# An antibody Fv against a helical face of an ABM domain

The target was an ABM domain-containing protein from Rhodobacterales. Its binding site lay on neighbouring helices, where nonpolar side chains sat beside charged ones.

Target sequence: MSYVTITTWEIEDGIDYDIFLRAIEEKRLPALKGFGASRVTVIRTSNRTSAAITEWPDKATRDAAELKIDEVRRSVHKEDRTRMTGEMKGQIVADV

Starting Fv: VH: QVQLVQSGAEVKKPGASVKVSCKASGYTFTTFFINWVRQATGQGLEWMGWIFPGTGITGYAQKFQGRVTMTRNTSISTAYMELSSLRSEDTAVYYCAREVTGPSVYVLGYWGQGTTVTVSS VL: QSVLTQPPSVSAAPGQKVTISCSGSSSNIGSNPVSWYQQLPGTAPKLLIYDNNKRPSGIPDRFSGSKSGTSATLGITGLQTGDEADYYCGTRPGEDSLDGVFGGGTKLTVL

Predicted starting complex, target first:
Amino acid sequence: MSYVTITTWEIEDGIDYDIFLRAIEEKRLPALKGFGASRVTVIRTSNRTSAAITEWPDKATRDAAELKIDEVRRSVHKEDRTRMTGEMKGQIVADV
Amino acid sequence: QVQLVQSGAEVKKPGASVKVSCKASGYTFTTFFINWVRQATGQGLEWMGWIFPGTGITGYAQKFQGRVTMTRNTSISTAYMELSSLRSEDTAVYYCAREVTGPSVYVLGYWGQGTTVTVSS
Amino acid sequence: QSVLTQPPSVSAAPGQKVTISCSGSSSNIGSNPVSWYQQLPGTAPKLLIYDNNKRPSGIPDRFSGSKSGTSATLGITGLQTGDEADYYCGTRPGEDSLDGVFGGGTKLTVL
């Protein structure tokens, strides 16, 4: 059963969203796929906020990747001047 | 085809530094951890540290803290290991290795050919 | 001295079977998956077993792995002269670590 994580992010004042998006596309999205994610989707929620939706094959795969995910998140705060503002996780129970 | 191709053999004097390169091909360089492992003649494998090329973050074995620096250049898909204040005991073959795809940590599925570093007066 | 203890050497005749042990502690083998590596003379190591008992593609099923408590075992059946190599176990030193550690290695001689 597929498992999803949803994270929300705030971009520091003075950082262009397009610069943030390039960093995500070059670093974060490929990393999550390499750790075993099946799909990663990023949406823009305002000029300074974003959300990432990561699908995993199952909860076990996501949990096994936790150390790698945590290490990458720490670097994103430091290097890309963004911070995570929320996280939700759960199993997909219905879709179309 | 995943490949890791390392720089050529080095001869150094005690007190010098060496920088070994590891050029990756056949995969997205920024998405997989690279580990460095060395092996002195007739000895076992010794883990030195890891780098995550996507962010440049590193973790080093305590034995090498203060002497080792692991870096990368993502535009040419190349990882580097630099060891300073060389001693004769640092004479070894140095390997880079990539982790397998997936969530597993420290499963080294792909190895470079090794770089011999000789430290002698 | 590695925190993962392997016998320095083992030997057996072609066609026989051997086991190679790797002993550790609760913080390393007891809490983390074990991998095994084969190093043929003059070559880089090669991944043989991961996640305790899984074989990568291309590794014959006469190679097997297991883990019990704080010990791991590599099994090799149907020994061939080409199996003569050094064998290393590897794992993480702690549950929350991205770091690694190898056993001291075992030299397999096929007589």

All structures and outcomes here came from computation, not from experiment. Binder residues carry the prefix H: (heavy chain) or L: (light chain), and target residues have none. Numbering is sequential along each chain. Each trial mutated the best design so far, called the template, beginning with the starting Fv.

## The heavy-chain loops across the helices

Trial 1 combined H:F52A, H:I57L and L:R92Y. In CDR-H2, H:F52 lay against A31, F35 and V72, and H:I57 against E71, while L:R92 of CDR-L3 grazed L67. After these mutations, the binder was predicted to bind far more loosely. No reliable pose emerged. Removing a phenyl ring from a nonpolar patch was a plausible cause, though that mutation was not isolated.

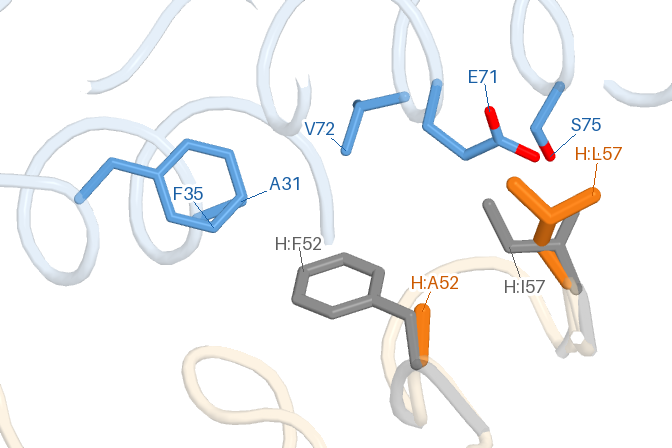
H:F52A and H:I57L laid onto the template's pose near A31, F35, E71 and V72, with old side chains gray, new ones orange and target residues blue. The close-ups each come from a single predicted structure, whose polar contacts are dashed; a bond that most other predictions lack is treated as absent in the text.

Trial 2 made H:G102P in CDR-H3, where the glycine backbone hydrogen-bonded to K68 and to the backbone of G34. The variant was expected to bind much more weakly than the template. Its placement was uncertain. Proline lacks an amide hydrogen and restricts the backbone, which the loop may have tolerated poorly in this sequence context.

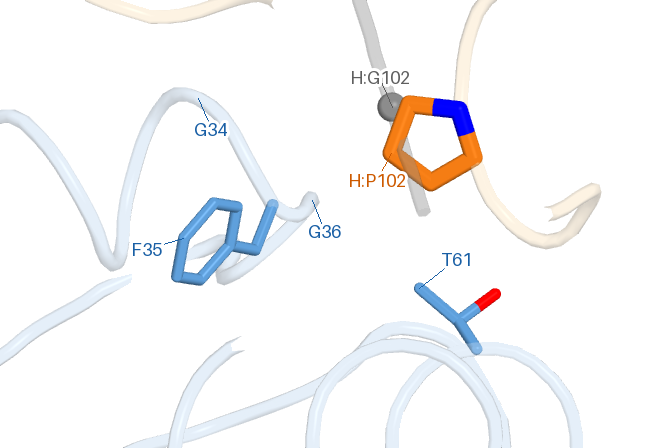
H:G102P beside G34, F35, G36 and T61.

Trial 3 introduced H:W50N, replacing a CDR-H2 tryptophan that rested on E71. Predicted affinity worsened sharply, and the complex could not be modelled with confidence. Asparagine probably could not replace the broad surface that the indole offered to the glutamate side chain.

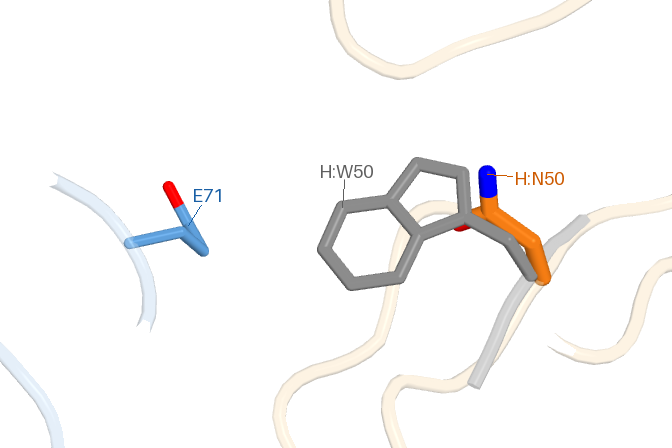
H:W50N overlaid on the template's pose beside E71.

Trial 4 tested H:T31W in CDR-H1, where threonine touched P30 and A31. The calculation placed it far below the template. No dependable binding geometry was found, perhaps because tryptophan was too bulky so close to the helix.

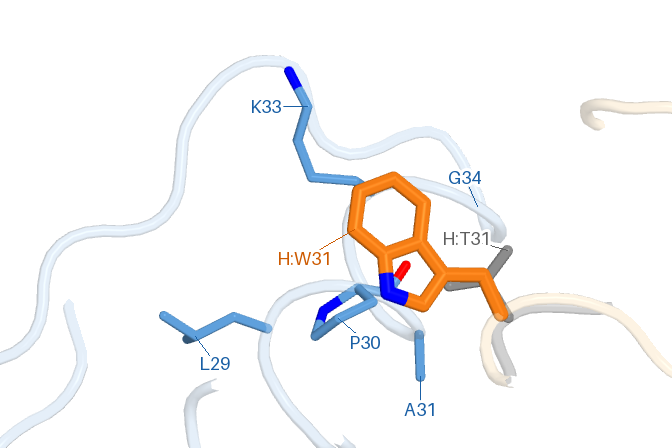
H:T31W overlaid on the template's pose near P30, A31 and G34.

Trial 5 joined H:W50N to H:G54S and H:T101E. The tryptophan lay on E71, while H:G54 in CDR-H2 only brushed K27 and H:T101 in CDR-H3 only brushed G34. The variant showed much poorer predicted binding and had no settled pose. H:W50N had been costly alone and may have sufficed to explain this.

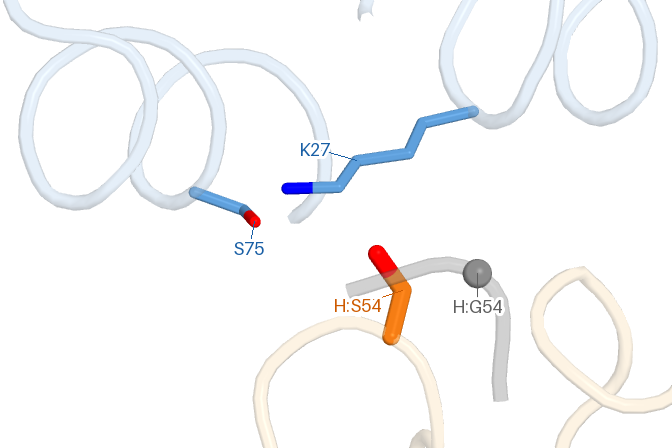
H:G54S with K27 and S75.

Trial 6 comprised H:G54Y, H:P103M and L:D96S. H:P103 in CDR-H3 nestled against T61, A64 and A65; H:G54 and the CDR-L3 residue L:D96 made glancing contact with K27 and L67, respectively. After the changes, modelled binding was far looser. With no trustworthy structure, the loss could not be assigned to any one mutation.

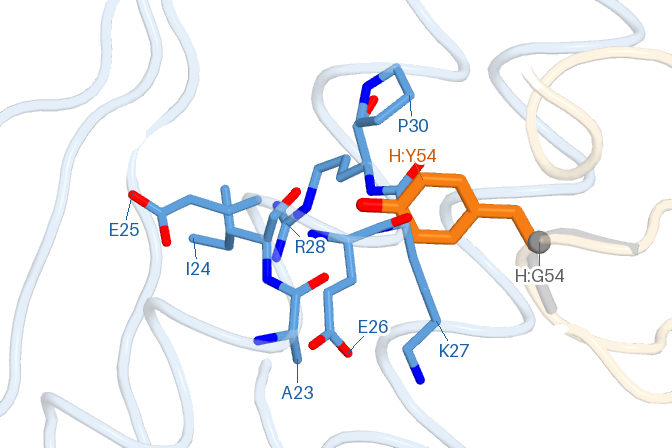
H:G54Y overlaid on the template's pose near E26, K27 and P30.

Trial 7 made H:T31M, H:F33N and H:F52Y. H:T31 met P30 and A31, its CDR-H1 neighbour H:F33 met F35 and K68, and H:F52 covered A31, F35 and V72. Much weaker binding than the template's was expected, and the pose was unresolved. Losing one ring, adding a hydroxyl to another or lengthening H:T31 could each have disturbed the fit.

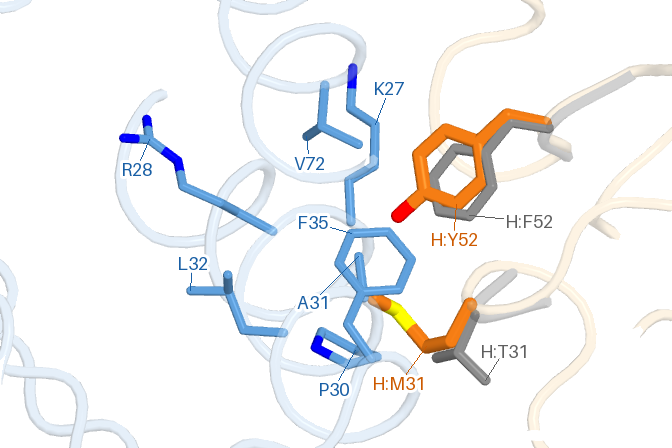
H:F52Y and H:T31M overlaid on the template's pose near P30, A31, F35 and V72.

## Around F35, L67 and K68

Trial 8 combined H:G102P, H:P103Q and L:D96K. The glycine hydrogen-bonded to G34 and K68, the proline lay on T61, A64 and A65, and the aspartate scarcely reached L67. Predicted affinity improved, and this variant became the template.

H:P102 kept the backbone hydrogen bond to K68 but lost the one to G34. H:Q103 hydrogen-bonded to the backbone of F35 and fitted against F35, A64 and A65. L:K96 leaned on L67, presumably through its aliphatic stem, and H:T31 exchanged its contact with P30 for one with G34. Since H:G102P alone had fared badly, its effect depended on one or both companions. Replacing the adjacent proline may have relieved a stiff proline pair while supplying an amide that could reach the target's backbone.

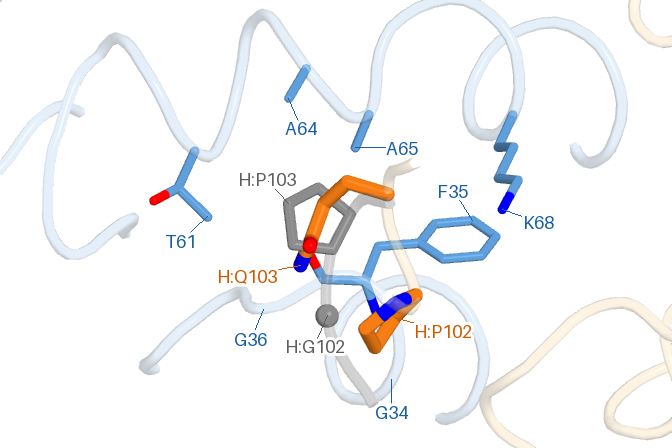
H:G102P and H:P103Q with G34, F35, A64, A65 and K68.

Trial 9 introduced H:F52V, H:S104A and L:E95L. H:F52 still covered A31, F35 and V72, the backbone of H:S104 in CDR-H3 bonded to K68, and L:E95 in CDR-L3 skimmed L67. The prediction put the variant far below the template. H:V52 made no lasting contact, whereas H:A104 kept the backbone bond and L:L95 stayed marginal. Nearby, H:V105 gained contact with L67 as L:K96 lost it, and L:L98 met K68. The vacated nonpolar patch seemed the likeliest cause, although the mutations were not separated.

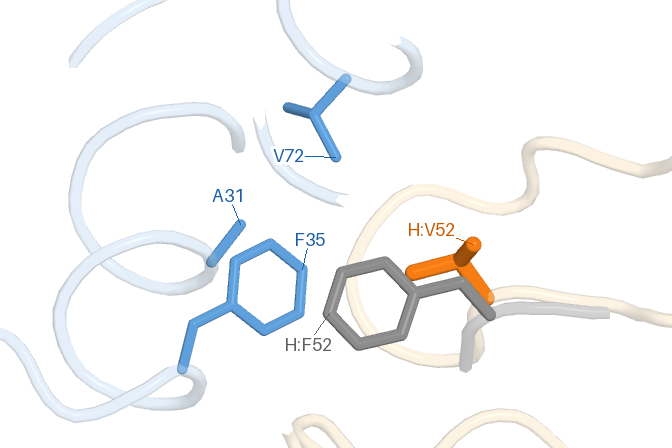
H:F52V facing A31, F35 and V72.

Trial 10 made H:T101W, at a threonine that now lay just within reach of K68. The variant showed far poorer computed binding. Tryptophan engaged K68 no more closely, while L:L98 gained contact with K68 and H:F52 parted from V72. The bulky ring may have shifted the loops, but the contacts did not clearly explain so large a loss.

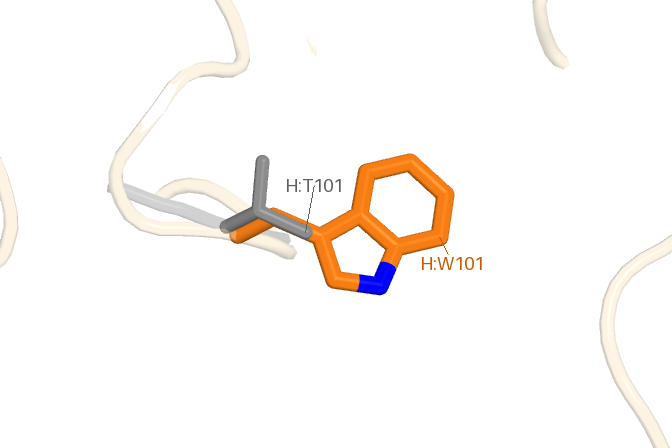
H:T101W, with no target residue close enough to be drawn.

Trial 11 tested H:V105Q in CDR-H3, where valine rested against K68. After this mutation, the binder was predicted to bind more loosely. Glutamine hydrogen-bonded to the backbone of A64 and touched L67, and H:P102 met G34. However, the salt bridge from H:E99 to K68 disappeared, as did the contact of L:K96 with L67. Valine may have held K68 in place for that ion pair, a role that the new hydrogen bond apparently did not repay.

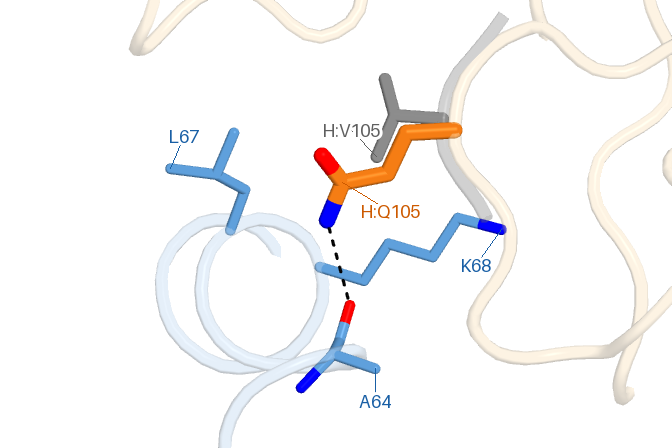
H:V105Q with A64, L67 and K68.

## The K27 edge and the neighbouring loops

Trial 12 combined H:T55I, H:Y106G and H:V107A. In this template, H:T55 of CDR-H2 lay against K27, and neither CDR-H3 residue touched the target consistently. The variant was expected to bind more weakly than the template. H:I55 reached both K27 and V72, but H:F52 lost V72, and H:Q103 lost both its hydrogen bond and its packing with F35. The trimmed residues may have supported CDR-H3 from behind, or isoleucine may have crowded H:F52.

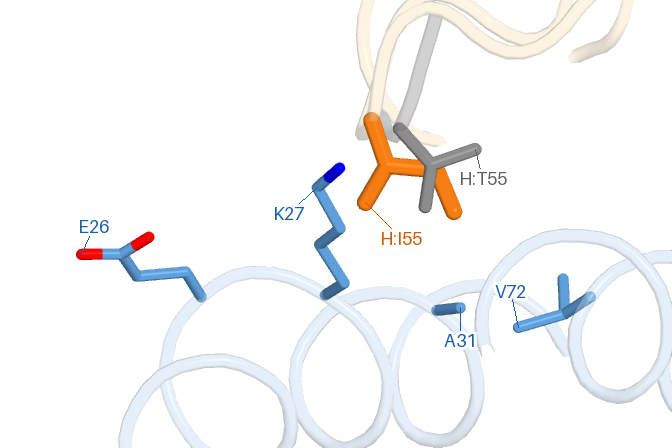
H:T55I with E26, K27, A31 and V72.

Trial 13 made H:T31S, H:F52M and L:K96W. The threonine touched G34, the phenylalanine A31, F35 and V72, and the lysine L67. Predicted affinity fell steeply, and no credible pose remained. Flexible methionine may have been a poor substitute for a flat ring, though either other mutation could have contributed.

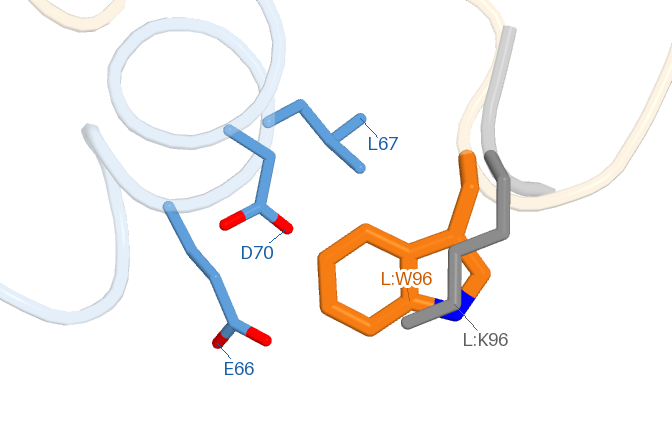
L:K96W overlaid on the template's pose near E66, L67 and D70.

Trial 14 introduced H:T55L alone, replacing the threonine beside K27. The calculation placed it above the template, which it replaced. Leucine kept K27 and added V72, although H:I57 drew away from E71 and V72. A longer nonpolar side chain probably suited the space between the lysine's stem and the valine. Isoleucine had reached the same residues in trial 12, so either its different branching or its accompanying mutations could have accounted for the contrast.

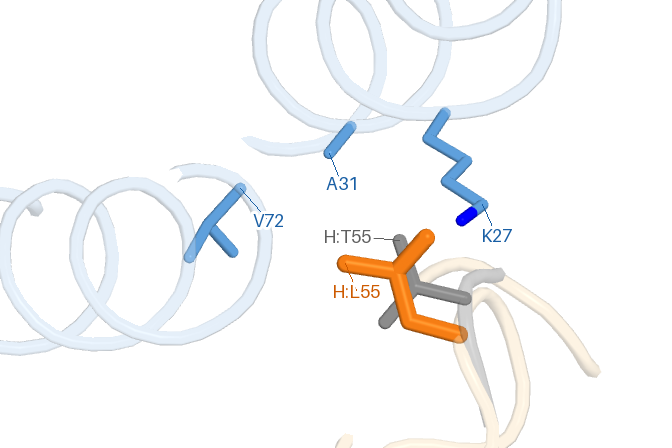
H:T55L with K27, A31 and V72.

Trial 15 comprised H:L55I, H:Q103P and L:K96D. The leucine spanned K27 and V72, the glutamine bonded to F35 and lay on A64 and A65, and the lysine touched L67. The variant showed much poorer predicted binding and could not be placed reliably. As in trial 2, H:P102 was accompanied by H:P103 and L:D96, again suggesting that it needed at least one of its partners from trial 8.

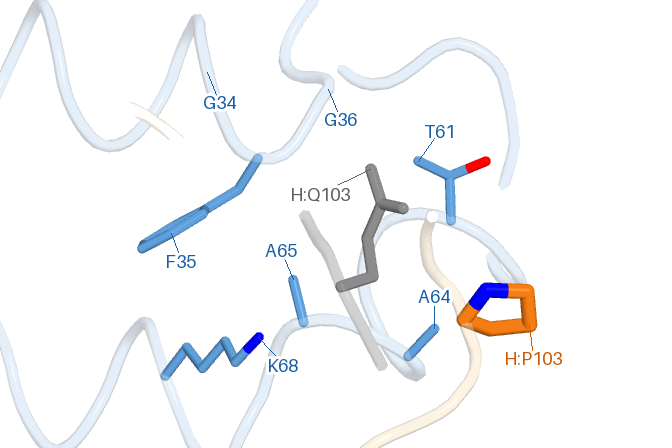
H:Q103P overlaid on the template's pose near F35, T61, A64 and A65.

Trial 16 combined H:F33I, H:P102V and H:S104G. All three old residues engaged K68, the first by packing and the others through backbone hydrogen bonds. After these mutations, modelled binding was far looser, with no well-defined pose. Losing the ring and loosening the loop may have disorganized the surroundings of K68.

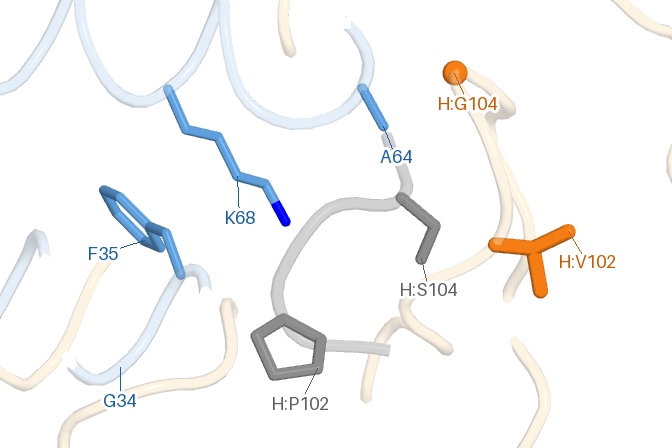
H:P102V and H:S104G overlaid on the template's pose near G34, F35, A64 and K68.

Trial 17 made H:G54L, at a CDR-H2 glycine that had no persistent contact in this template. The variant was expected to bind more strongly than the template, and it was kept. Leucine settled on P30 and A31, probably extending the nonpolar interface along that helix. Serine and tyrosine had appeared here only alongside other mutations, so their own effects remained unknown.

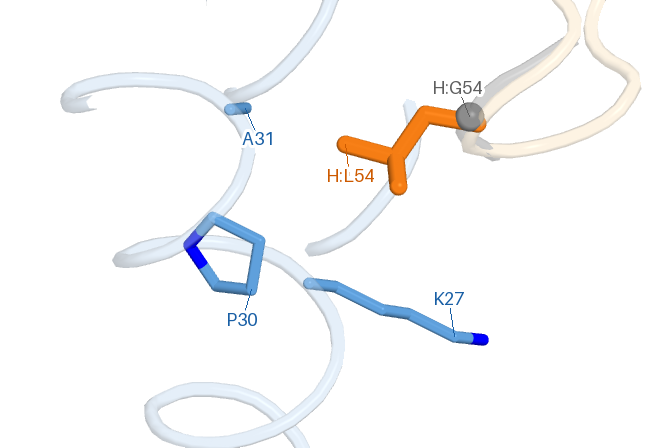
H:G54L with K27, P30 and A31.

## The whole interface

The best design carried H:G54L, H:T55L, H:G102P, H:P103Q and L:D96K. It was predicted to bind far better than the starting Fv, and its interface was modelled with confidence.

Final Fv: VH: QVQLVQSGAEVKKPGASVKVSCKASGYTFTTFFINWVRQATGQGLEWMGWIFPLLGITGYAQKFQGRVTMTRNTSISTAYMELSSLRSEDTAVYYCAREVTPQSVYVLGYWGQGTTVTVSS VL: QSVLTQPPSVSAAPGQKVTISCSGSSSNIGSNPVSWYQQLPGTAPKLLIYDNNKRPSGIPDRFSGSKSGTSATLGITGLQTGDEADYYCGTRPGEKSLDGVFGGGTKLTVL

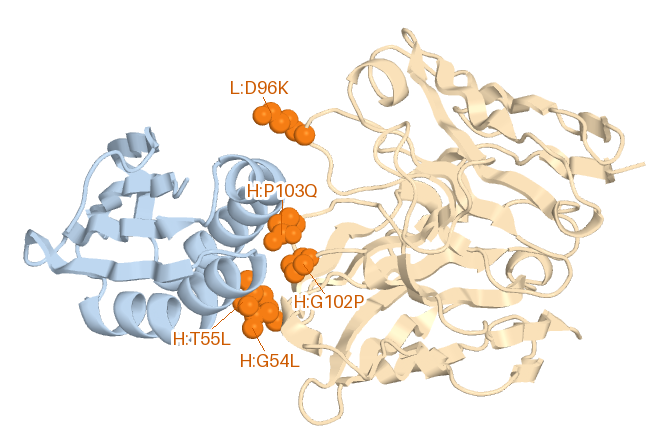
The final complex, with the target pale blue, the binder pale orange and the side chains that differ from the start as orange spheres.

The predictions favored nonpolar cover for the surface formed by K27, P30, A31, F35 and V72: an aromatic ring at H:F52, with aliphatic side chains at H:L54 and H:L55. They also favored enclosing K68 with the carboxylate of H:E99, the nonpolar H:F33 and H:V105, and backbone hydrogen bonds from H:P102 and H:S104. The proline was favored as part of a set, with the amide of H:Q103 at the F35 backbone and the long L:K96 against L67. The indole of H:W50 and the aliphatic L:L98 covered E71, while the small H:T31 fitted beside G34.

The predictions disfavored tryptophan in place of H:T31 or H:T101, asparagine in place of H:W50, and glutamine in place of H:V105, whose new hydrogen bond came with the loss of the salt bridge. Every variant that replaced H:F52 or put consecutive prolines in CDR-H3 also fared much worse, although H:F52 was never changed alone.